Designing a minibinder against a bacterial nitroreductase

Target, a bacterial nitroreductase: MEFINLAQKRYSVRSYSDQPVDDAKLMEVLNAARFAPTACNYQPFFLIVIRDLAIRRQCATVYNRPWFLNAPVMIVACCDHSQSWHRSDGKDYGEIDVAIVMDHITLAAADVGLGTCWIGNFDVFEARKVLKIPAEISVVALTPLGYPSGQPLVTSKSRKPLEQLVFWDHYGNINK

Starting binder: NPYAQFRGLSKEKREIAIEILKAETIAYDEAKKSDGEEKEKLLEASYELDKALNKINGDPWNW

Predicted structure:
Amino acid sequence: MEFINLAQKRYSVRSYSDQPVDDAKLMEVLNAARFAPTACNYQPFFLIVIRDLAIRRQCATVYNRPWFLNAPVMIVACCDHSQSWHRSDGKDYGEIDVAIVMDHITLAAADVGLGTCWIGNFDVFEARKVLKIPAEISVVALTPLGYPSGQPLVTSKSRKPLEQLVFWDHYGNINK
Amino acid sequence: NPYAQFRGLSKEKREIAIEILKAETIAYDEAKKSDGEEKEKLLEASYELDKALNKINGDPWNW
Repeated sequence: MEFINLAQKRYSVRSYSDQPVDDAKLMEVLNAARFAPTACNYQPFFLIVIRDLAIRRQCATVYNRPWFLNAPVMIVACCDHSQSWHRSDGKDYGEIDVAIVMDHITLAAADVGLGTCWIGNFDVFEARKVLKIPAEISVVALTPLGYPSGQPLVTSKSRKPLEQLVFWDHYGNINK
Repeated sequence: NPYAQFRGLSKEKREIAIEILKAETIAYDEAKKSDGEEKEKLLEASYELDKALNKINGDPWNW
């Protein structure tokens, strides 16, 4: 699939089949994550892949939506800030790197016919508790992973016109 | 606490969000016990309730 078509097709899926995710497709998604670029190639991230039903049910305290809890796989993206690149002005790129990893996951999943939904509004304390994540590790995002089912087909995505997102040569210059 | 994600909402919005989530969850669970047209109707109902919840909770969903 051409990349521009994939970028347009990928969307936030909030309804999933019970059908298990093939190990081969799961590994394709995880390998795509592994090839995400990171600052200085420091790779300051970990992925927690959850398939165990009991652990998935415990995630009700983390993000309580039936479409999330009933998806066959969950992926939790974490950042180890002790391993991340810090710019000379002090900016920590760890979560920027993890966002690239997550975006690769969402695109690769769509490319193999799976769905994802980037979740940011979860309970971080509960995530650390349920998944035994140390306090020094940040929990950046979650996503279910599964075959889309029972949701209306997404035929277009709402985005601002390109002219509202792009300036030429200087900030604020709309003249190409 | 299964409603921890709603901590930042006003009391009234939090009460509304909890009831929508309960209804969404019931519809989803009944859909899983159903088949054919009934299953599809219940899944659609659950999906529409999830959309309504996102208007209150502010979750982004078109990434």

Every structure and binding call here comes from prediction, and none has been measured.

1. The binder's Q5, in its opening loop, rests against target Y63, and its helix 2 residue L53 lies against target R65. Is predicted binding lower or higher after Q to L at position 5 and L to E at position 53? Result: Lower, so the starting design remains the current lead. L5 reaches target Y63, F122 and D123, and E53 adds a salt bridge to R65. The extra contacts don't explain the decline.

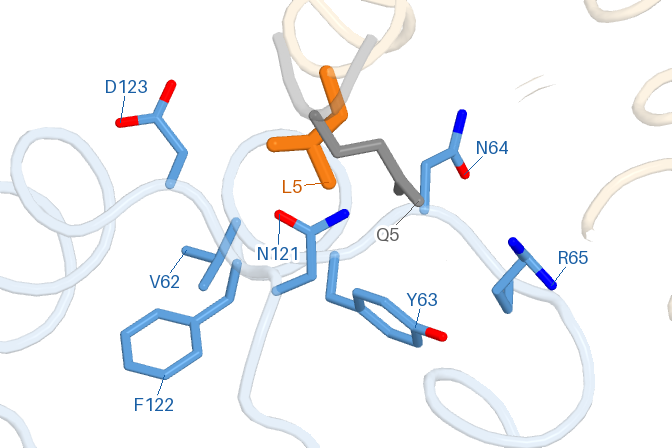
Q to L at position 5 near target Y63, F122 and D123, with the old side chain gray, the new one orange and target residues blue. Only one of the repeated predictions is pictured each time, with dashes for its possible hydrogen bonds; a bond that most other predictions lack is treated as absent in the text.

2. In the binder's loops, A4 touches target D123, while W61 lies against target R14 and makes backbone hydrogen bonds to S12 and R14. Could A to N at position 4 and W to Q at position 61 boost affinity? Result: No, predicted binding stays level, and neither edit is kept. N4 only grazes the target, and Q61 retains the backbone bond to R14, which suggests the large ring is dispensable here.

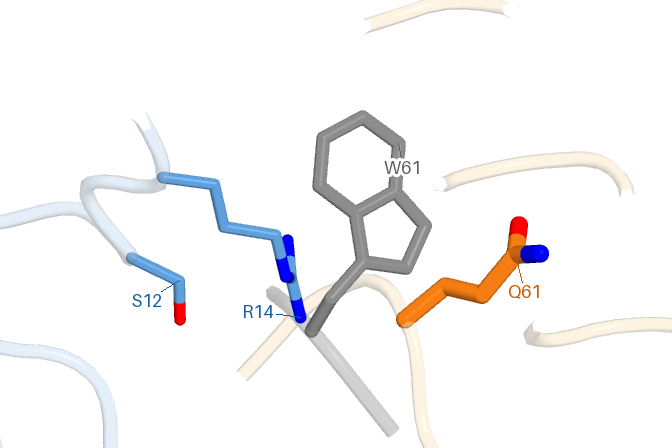
W to Q at position 61, beside target S12 and R14.

3. Binder N1 just brushes target T61, and L53 still meets target R65. True or false: N to Y at position 1 with L to E at position 53 would favor binding. Result: False; the pair is predicted to disfavor it. Y1 remains peripheral, and E53 again pairs with R65. Two setbacks share E53, hinting that leucine against the arginine's hydrocarbon stem serves better than another charge.

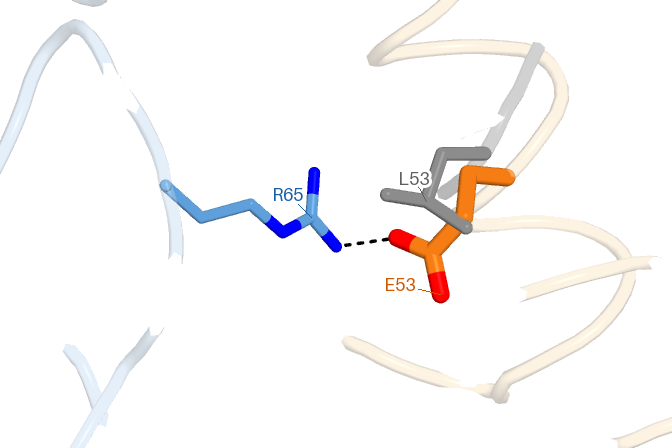
L to E at position 53, beside target R65.

4. K32 on binder helix 1 forms a salt bridge with target D18 and a hydrogen bond with N70. Y47 on helix 2 contacts target R14, Q151 and P152. Do K to R at position 32 and Y to I at position 47 leave binding unchanged? Result: Yes, about unchanged in the prediction, so the lead stands. R32 does the lysine's job, while I47 loses steady contact. New packing, binder T25 on target P66 and binder Y28 on target S15, may compensate.

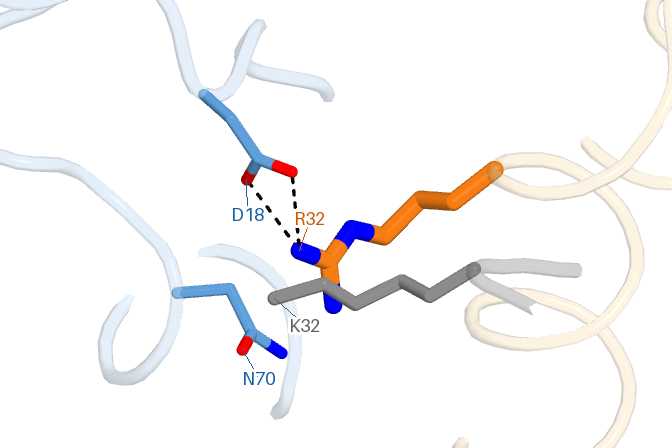
K to R at position 32, beside target D18 and N70.

5. Neither D29 on binder helix 1 nor A52 on helix 2 steadily touches the target. What is the expected outcome of D to E at position 29 and A to K at position 52? Result: Likely improved, and both edits enter the lead. E29 hydrogen bonds to target N70, plausibly because glutamate reaches one carbon farther. K52 makes no steady contact, though it could help indirectly, for instance by stabilizing its helix.

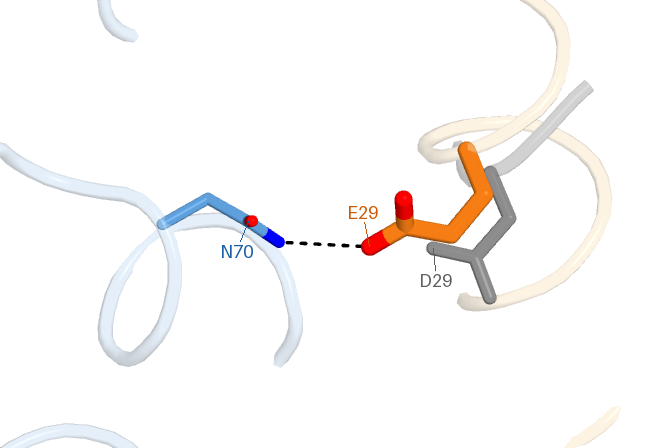
D to E at position 29, beside target N70.

6. N54 on binder helix 2 hydrogen bonds to target R65. The binder's last residue, W63, rests on target W118 and bonds through its backbone to R10 and S12. Is predicted binding lower or higher after N to S at position 54 and W to L at position 63? Result: Higher, and both carry forward. S54 keeps the R65 bond, and L63 keeps the backbone bonds while settling against target S158. Smaller side chains may seat more easily, but either edit could be responsible.

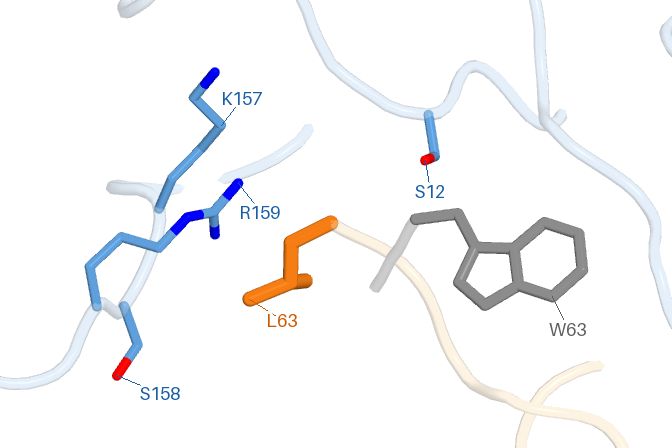
W to L at position 63 near target S12, K157 and S158, with the old binder laid onto the new pose.

7. In the binder's tail, D59 hydrogen bonds to target Y63 and N121 and pairs with R65, while L63 touches target S158. Could D to E at position 59 and L to N at position 63 boost affinity? Result: No, they likely reduce it. E59 keeps the salt bridge but loses the N121 hydrogen bond. Binder N63 gives up the S158 packing and trades its S12 backbone bond for one to R159. Either change could loosen the tail.

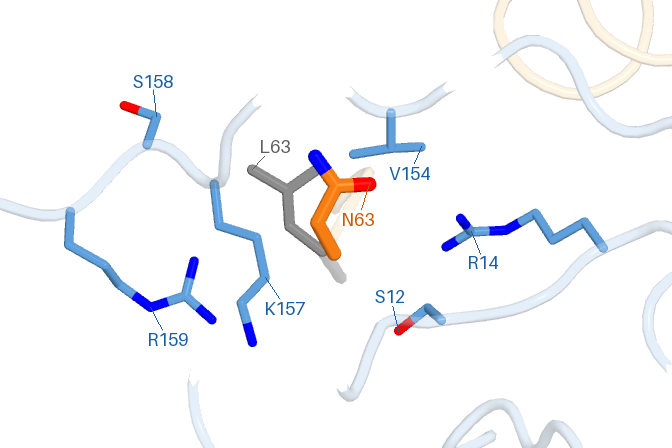
L to N at position 63, near target S12, S158 and R159.

8. D50 on binder helix 2 forms salt bridges with target R14 and R65 and a hydrogen bond with W67. Binder D59 engages target Y63, R65 and N121. True or false: D to A at position 50 with D to G at position 59 would favor binding. Result: False; predicted binding falls sharply. A50 hardly reaches R65, G59 has no steady contact, and binder S54 loses its R65 bond too. Stripping both carboxylates from these arginines is the probable cause.

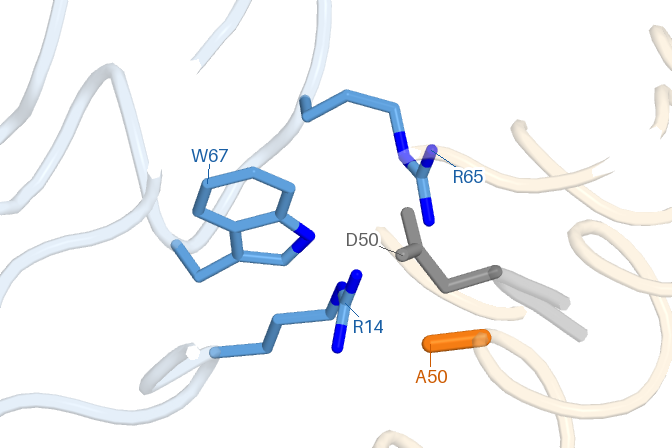
D to A at position 50, near target R14, R65 and W67.

9. On binder helix 2, E40 leans on target Q151 and N57 makes a backbone bond to target N121. D59 still holds Y63, R65 and N121. Do E to Q at position 40, N to E at position 57 and D to A at position 59 leave binding unchanged? Result: No, predicted binding goes up, and all three join the lead. Q40 hydrogen bonds to the Q151 backbone, where its amide can act as a donor. E57 pairs with R65 and bonds to N121, apparently taking over from D59, while A59 packs against N121.

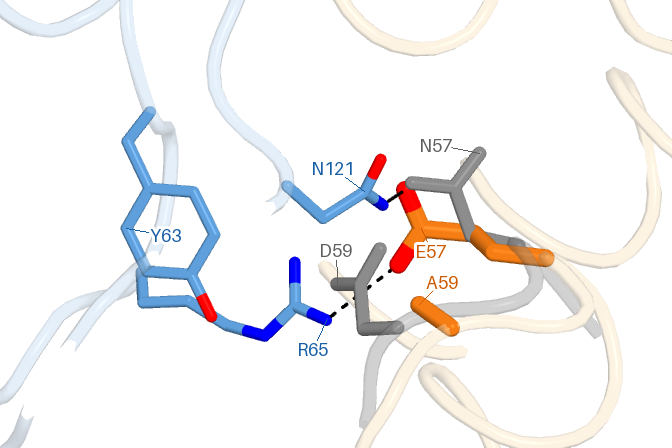
N to E at position 57 and D to A at position 59, near target Y63, R65 and N121.

10. Binder N1 skims target T61, and S54 bonds to target R65. In the tail, N62 bonds to target S12, R14 and the W118 backbone. What is the expected outcome of N to Q at position 1, S to P at position 54 and N to G at position 62? Result: Likely much impaired. Q1 stays marginal, P54 loses the R65 bond, and G62 holds only R14. Proline may also distort helix 2, and glycine may slacken the tail.

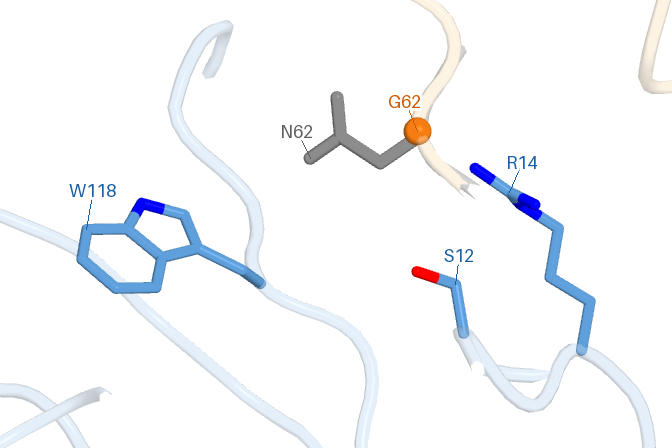
N to G at position 62, near target S12, R14 and W118.

11. Binder A4 now barely meets the target, W61 rests on target R14, and L63 sits against target K157 and S158. Is predicted binding lower or higher after A to S at position 4, W to E at position 61 and L to W at position 63? Result: Lower. S4 bonds to target D123, E61 makes a backbone bond to R14, and W63 shifts onto S12 and W118. Farther off, binder K32 and Q40 lose their bonds to D18 and Q151, so the tail's gains may cost fit elsewhere.

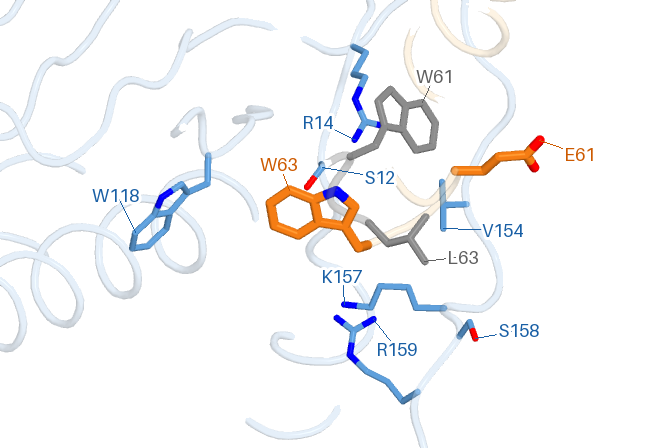
W to E at position 61 and L to W at position 63, near target S12, R14, W118 and S158.

12. R7, in the binder's opening loop, forms salt bridges with target D123 and E126. L21 on helix 1 touches target N64, and L43 on helix 2 touches target S15. Could R to Q at position 7, L to I at position 21 and L to Q at position 43 boost affinity? Result: No, they likely reduce it greatly. Neutral Q7 loses both salt bridges, while I21 moves to R65 and Q43 to G150. The missing charge is a plausible cause, though it isn't tested alone.

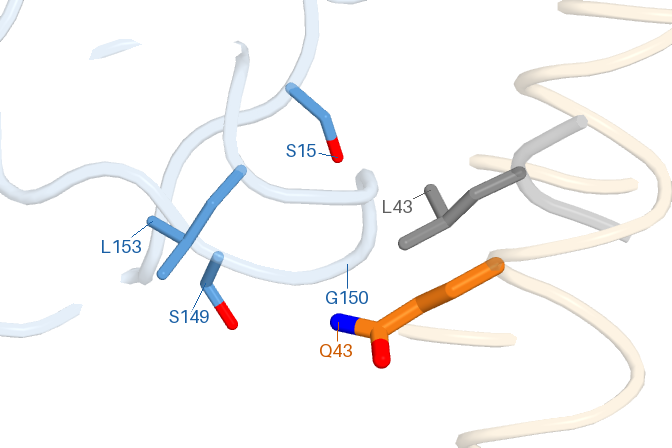
L to Q at position 43, near target S15 and G150.

13. Binder N1 grazes target T61, E24 on helix 1 meets target P66, and N62 bonds to target S12, R14 and W118. True or false: N to D at position 1, E to F at position 24 and N to K at position 62 would favor binding. Result: False; predicted binding is far weaker. D1 changes little, and K62 loses the hydrogen bond to W118. F24 spreads across R65, P66 and W67, but binder Y28 and K32 let go of target N70, suggesting that the ring displaces its neighbors.

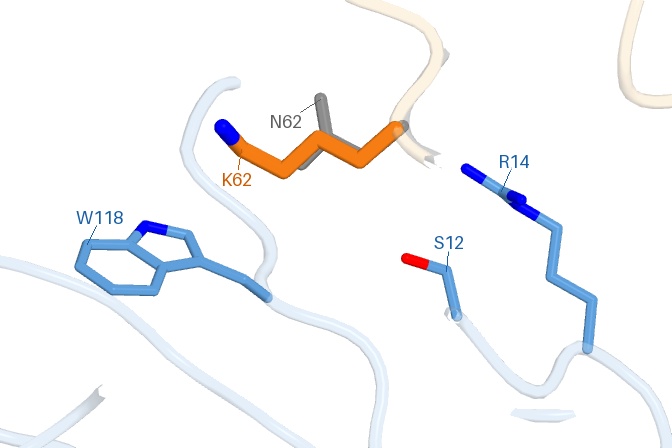
N to K at position 62, near target S12, R14 and W118.

14. T25 on binder helix 1 touches target P66, and Q40 bonds to the backbone of target Q151. Do T to L at position 25 and Q to V at position 40 leave binding unchanged? Result: No, predicted binding drops steeply. L25 barely reaches P66, and V40, with no polar side chain, loses steady contact. Binder L43 and Y47 also leave target S15 and L153, as though helix 2 had lost an anchor.

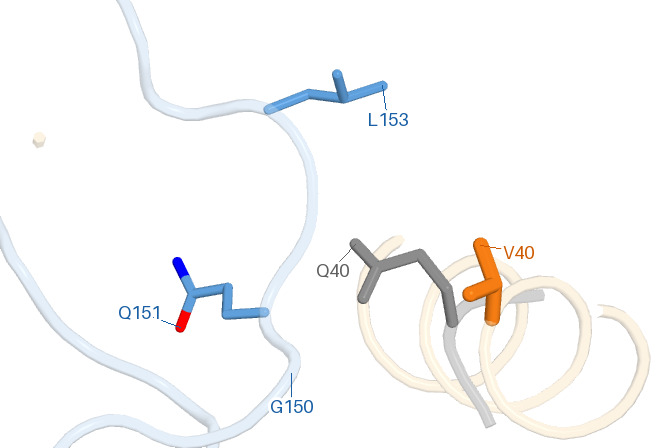
Q to V at position 40, near target G150, Q151 and L153.

15. E44 on binder helix 2 lies against target L153, and P60 in the tail lightly touches target N121. What is the expected outcome of E to D at position 44 and P to L at position 60? Result: Likely severely impaired. The shorter D44 only grazes G150, binder Q40 switches its bond from Q151 to G150, and L60 has no steady contact. Lost reach may matter, as may the loss of a proline that stiffens the tail.

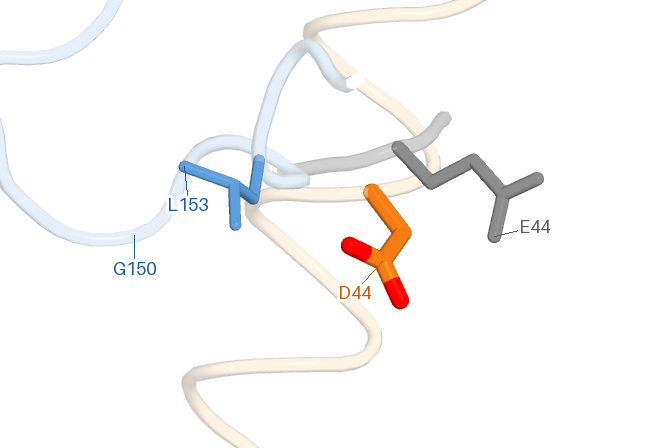
E to D at position 44, near target G150 and L153.

16. The binder's F6, in the opening loop, and K39, on helix 2, just brush target R65 and S149 respectively, while T25 rests on target P66. Is predicted binding lower or higher after F to M at position 6, T to E at position 25 and K to N at position 39? Result: Lower. M6 has no steady contact, E25 keeps P66, and N39 grazes G150. Binder K32 loses its salt bridge to target D18, but the local contacts don't show why.

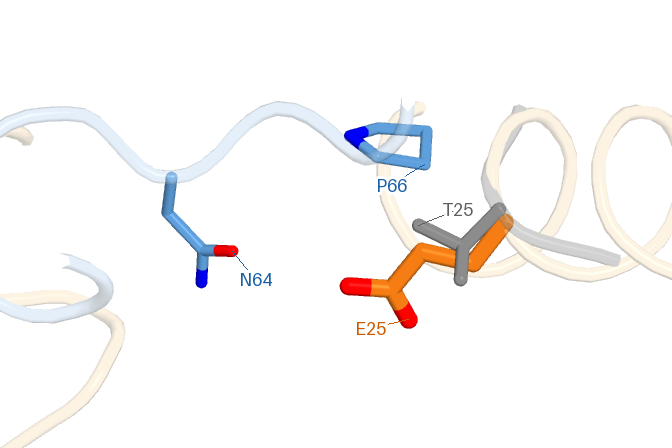
T to E at position 25, near target N64 and P66.

17. Binder W61 rests on target R14, and L63 touches target K157 and S158, with backbone bonds to R10 and S12. Could W to H at position 61 and L to Y at position 63 boost affinity? Result: No, they likely reduce it. H61 scarcely meets R14, and Y63 on the binder keeps only the R10 bond. Since position 61 accepts glutamine in round 2, the lost leucine is the stronger suspect.

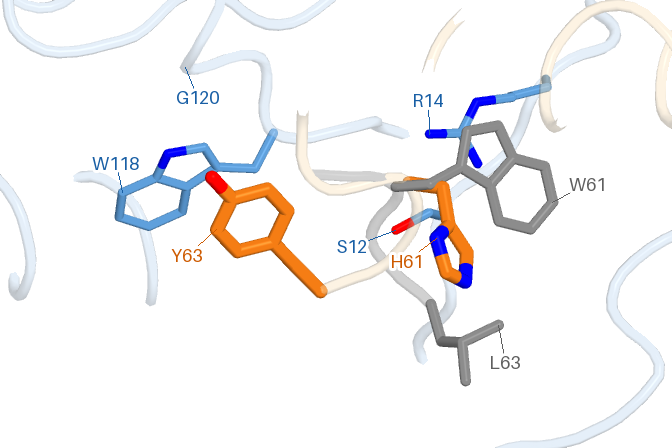
W to H at position 61 and L to Y at position 63 near target S12, R14 and W118, with the old binder laid onto the new pose.

18. Binder E24 touches target P66, E29 bonds to target N70, and Q40 bonds to target Q151. True or false: E to K at position 24, E to F at position 29 and Q to E at position 40 would favor binding. Result: False; they are predicted to weaken it greatly. K24 keeps P66, F29 packs against P66 and N70 without a hydrogen bond, and E40 has no steady contact. Binder Y28 and K32 also release N70, so both helices appear to lose polar anchors.

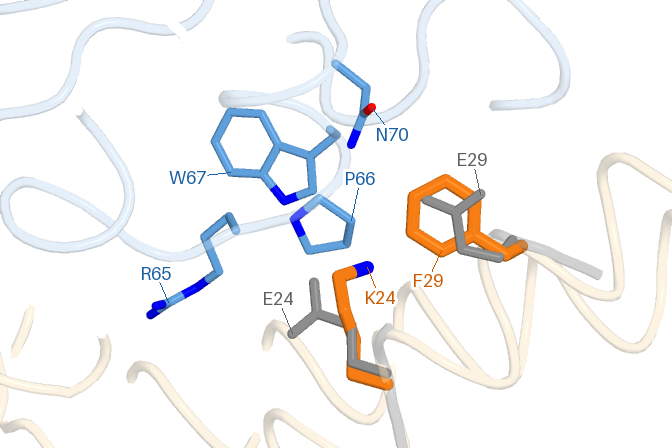
E to K at position 24 and E to F at position 29, near target P66 and N70.

The best design is the lead from round 9, which carries the edits of rounds 5, 6 and 9. It is predicted to bind far better than the start, with a confidently modelled interface.

Final binder: NPYAQFRGLSKEKREIAIEILKAETIAYEEAKKSDGEEKQKLLEASYELDKKLSKIEGAPWNL

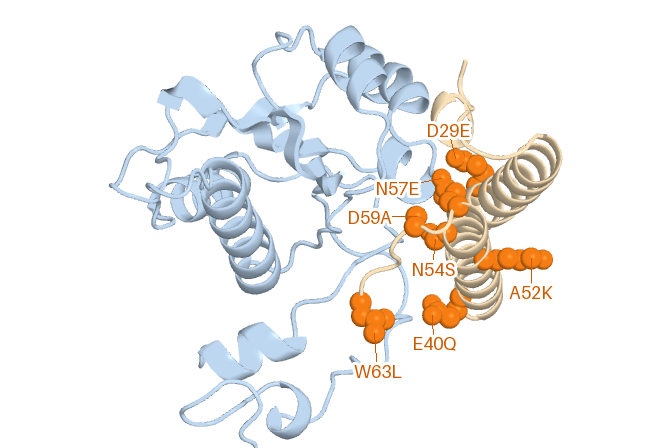
The final complex, with the target pale blue, the binder pale orange and side chains that differ from the start as orange spheres.

So what does this target want? Edits always come in groups, so single-position preferences are inferences. The predictions favor carboxylates facing the target's arginines: binder D50 between R14 and R65, and E57 reaching R65 and N121. Alongside them, they favor leucine at 53 and a small hydrogen-bonding side chain at 54.

On helix 1, the favored arrangement has binder Y28 across target P66, W67 and N70, glutamate at 29 bonding to N70, and lysine or arginine at 32 for D18. Binder R7 supplies positive charge for target D123 and E126. On helix 2, an amide at 40 suits the target's Q151 backbone, with leucine at 43 against S15 and glutamate at 44 reaching L153. The tail fares best with asparagine at 62 and leucine at 63, its backbone bonded to target R10, S12 and R14.

The predictions argue against removing the acids around target R65, adding one at binder position 53, putting proline in helix 2, or replacing binder E24, Q40, N62 or L63. Aromatic rings at 24 and 29 add packing, but both come with lost hydrogen bonds to target N70 and much weaker predicted binding.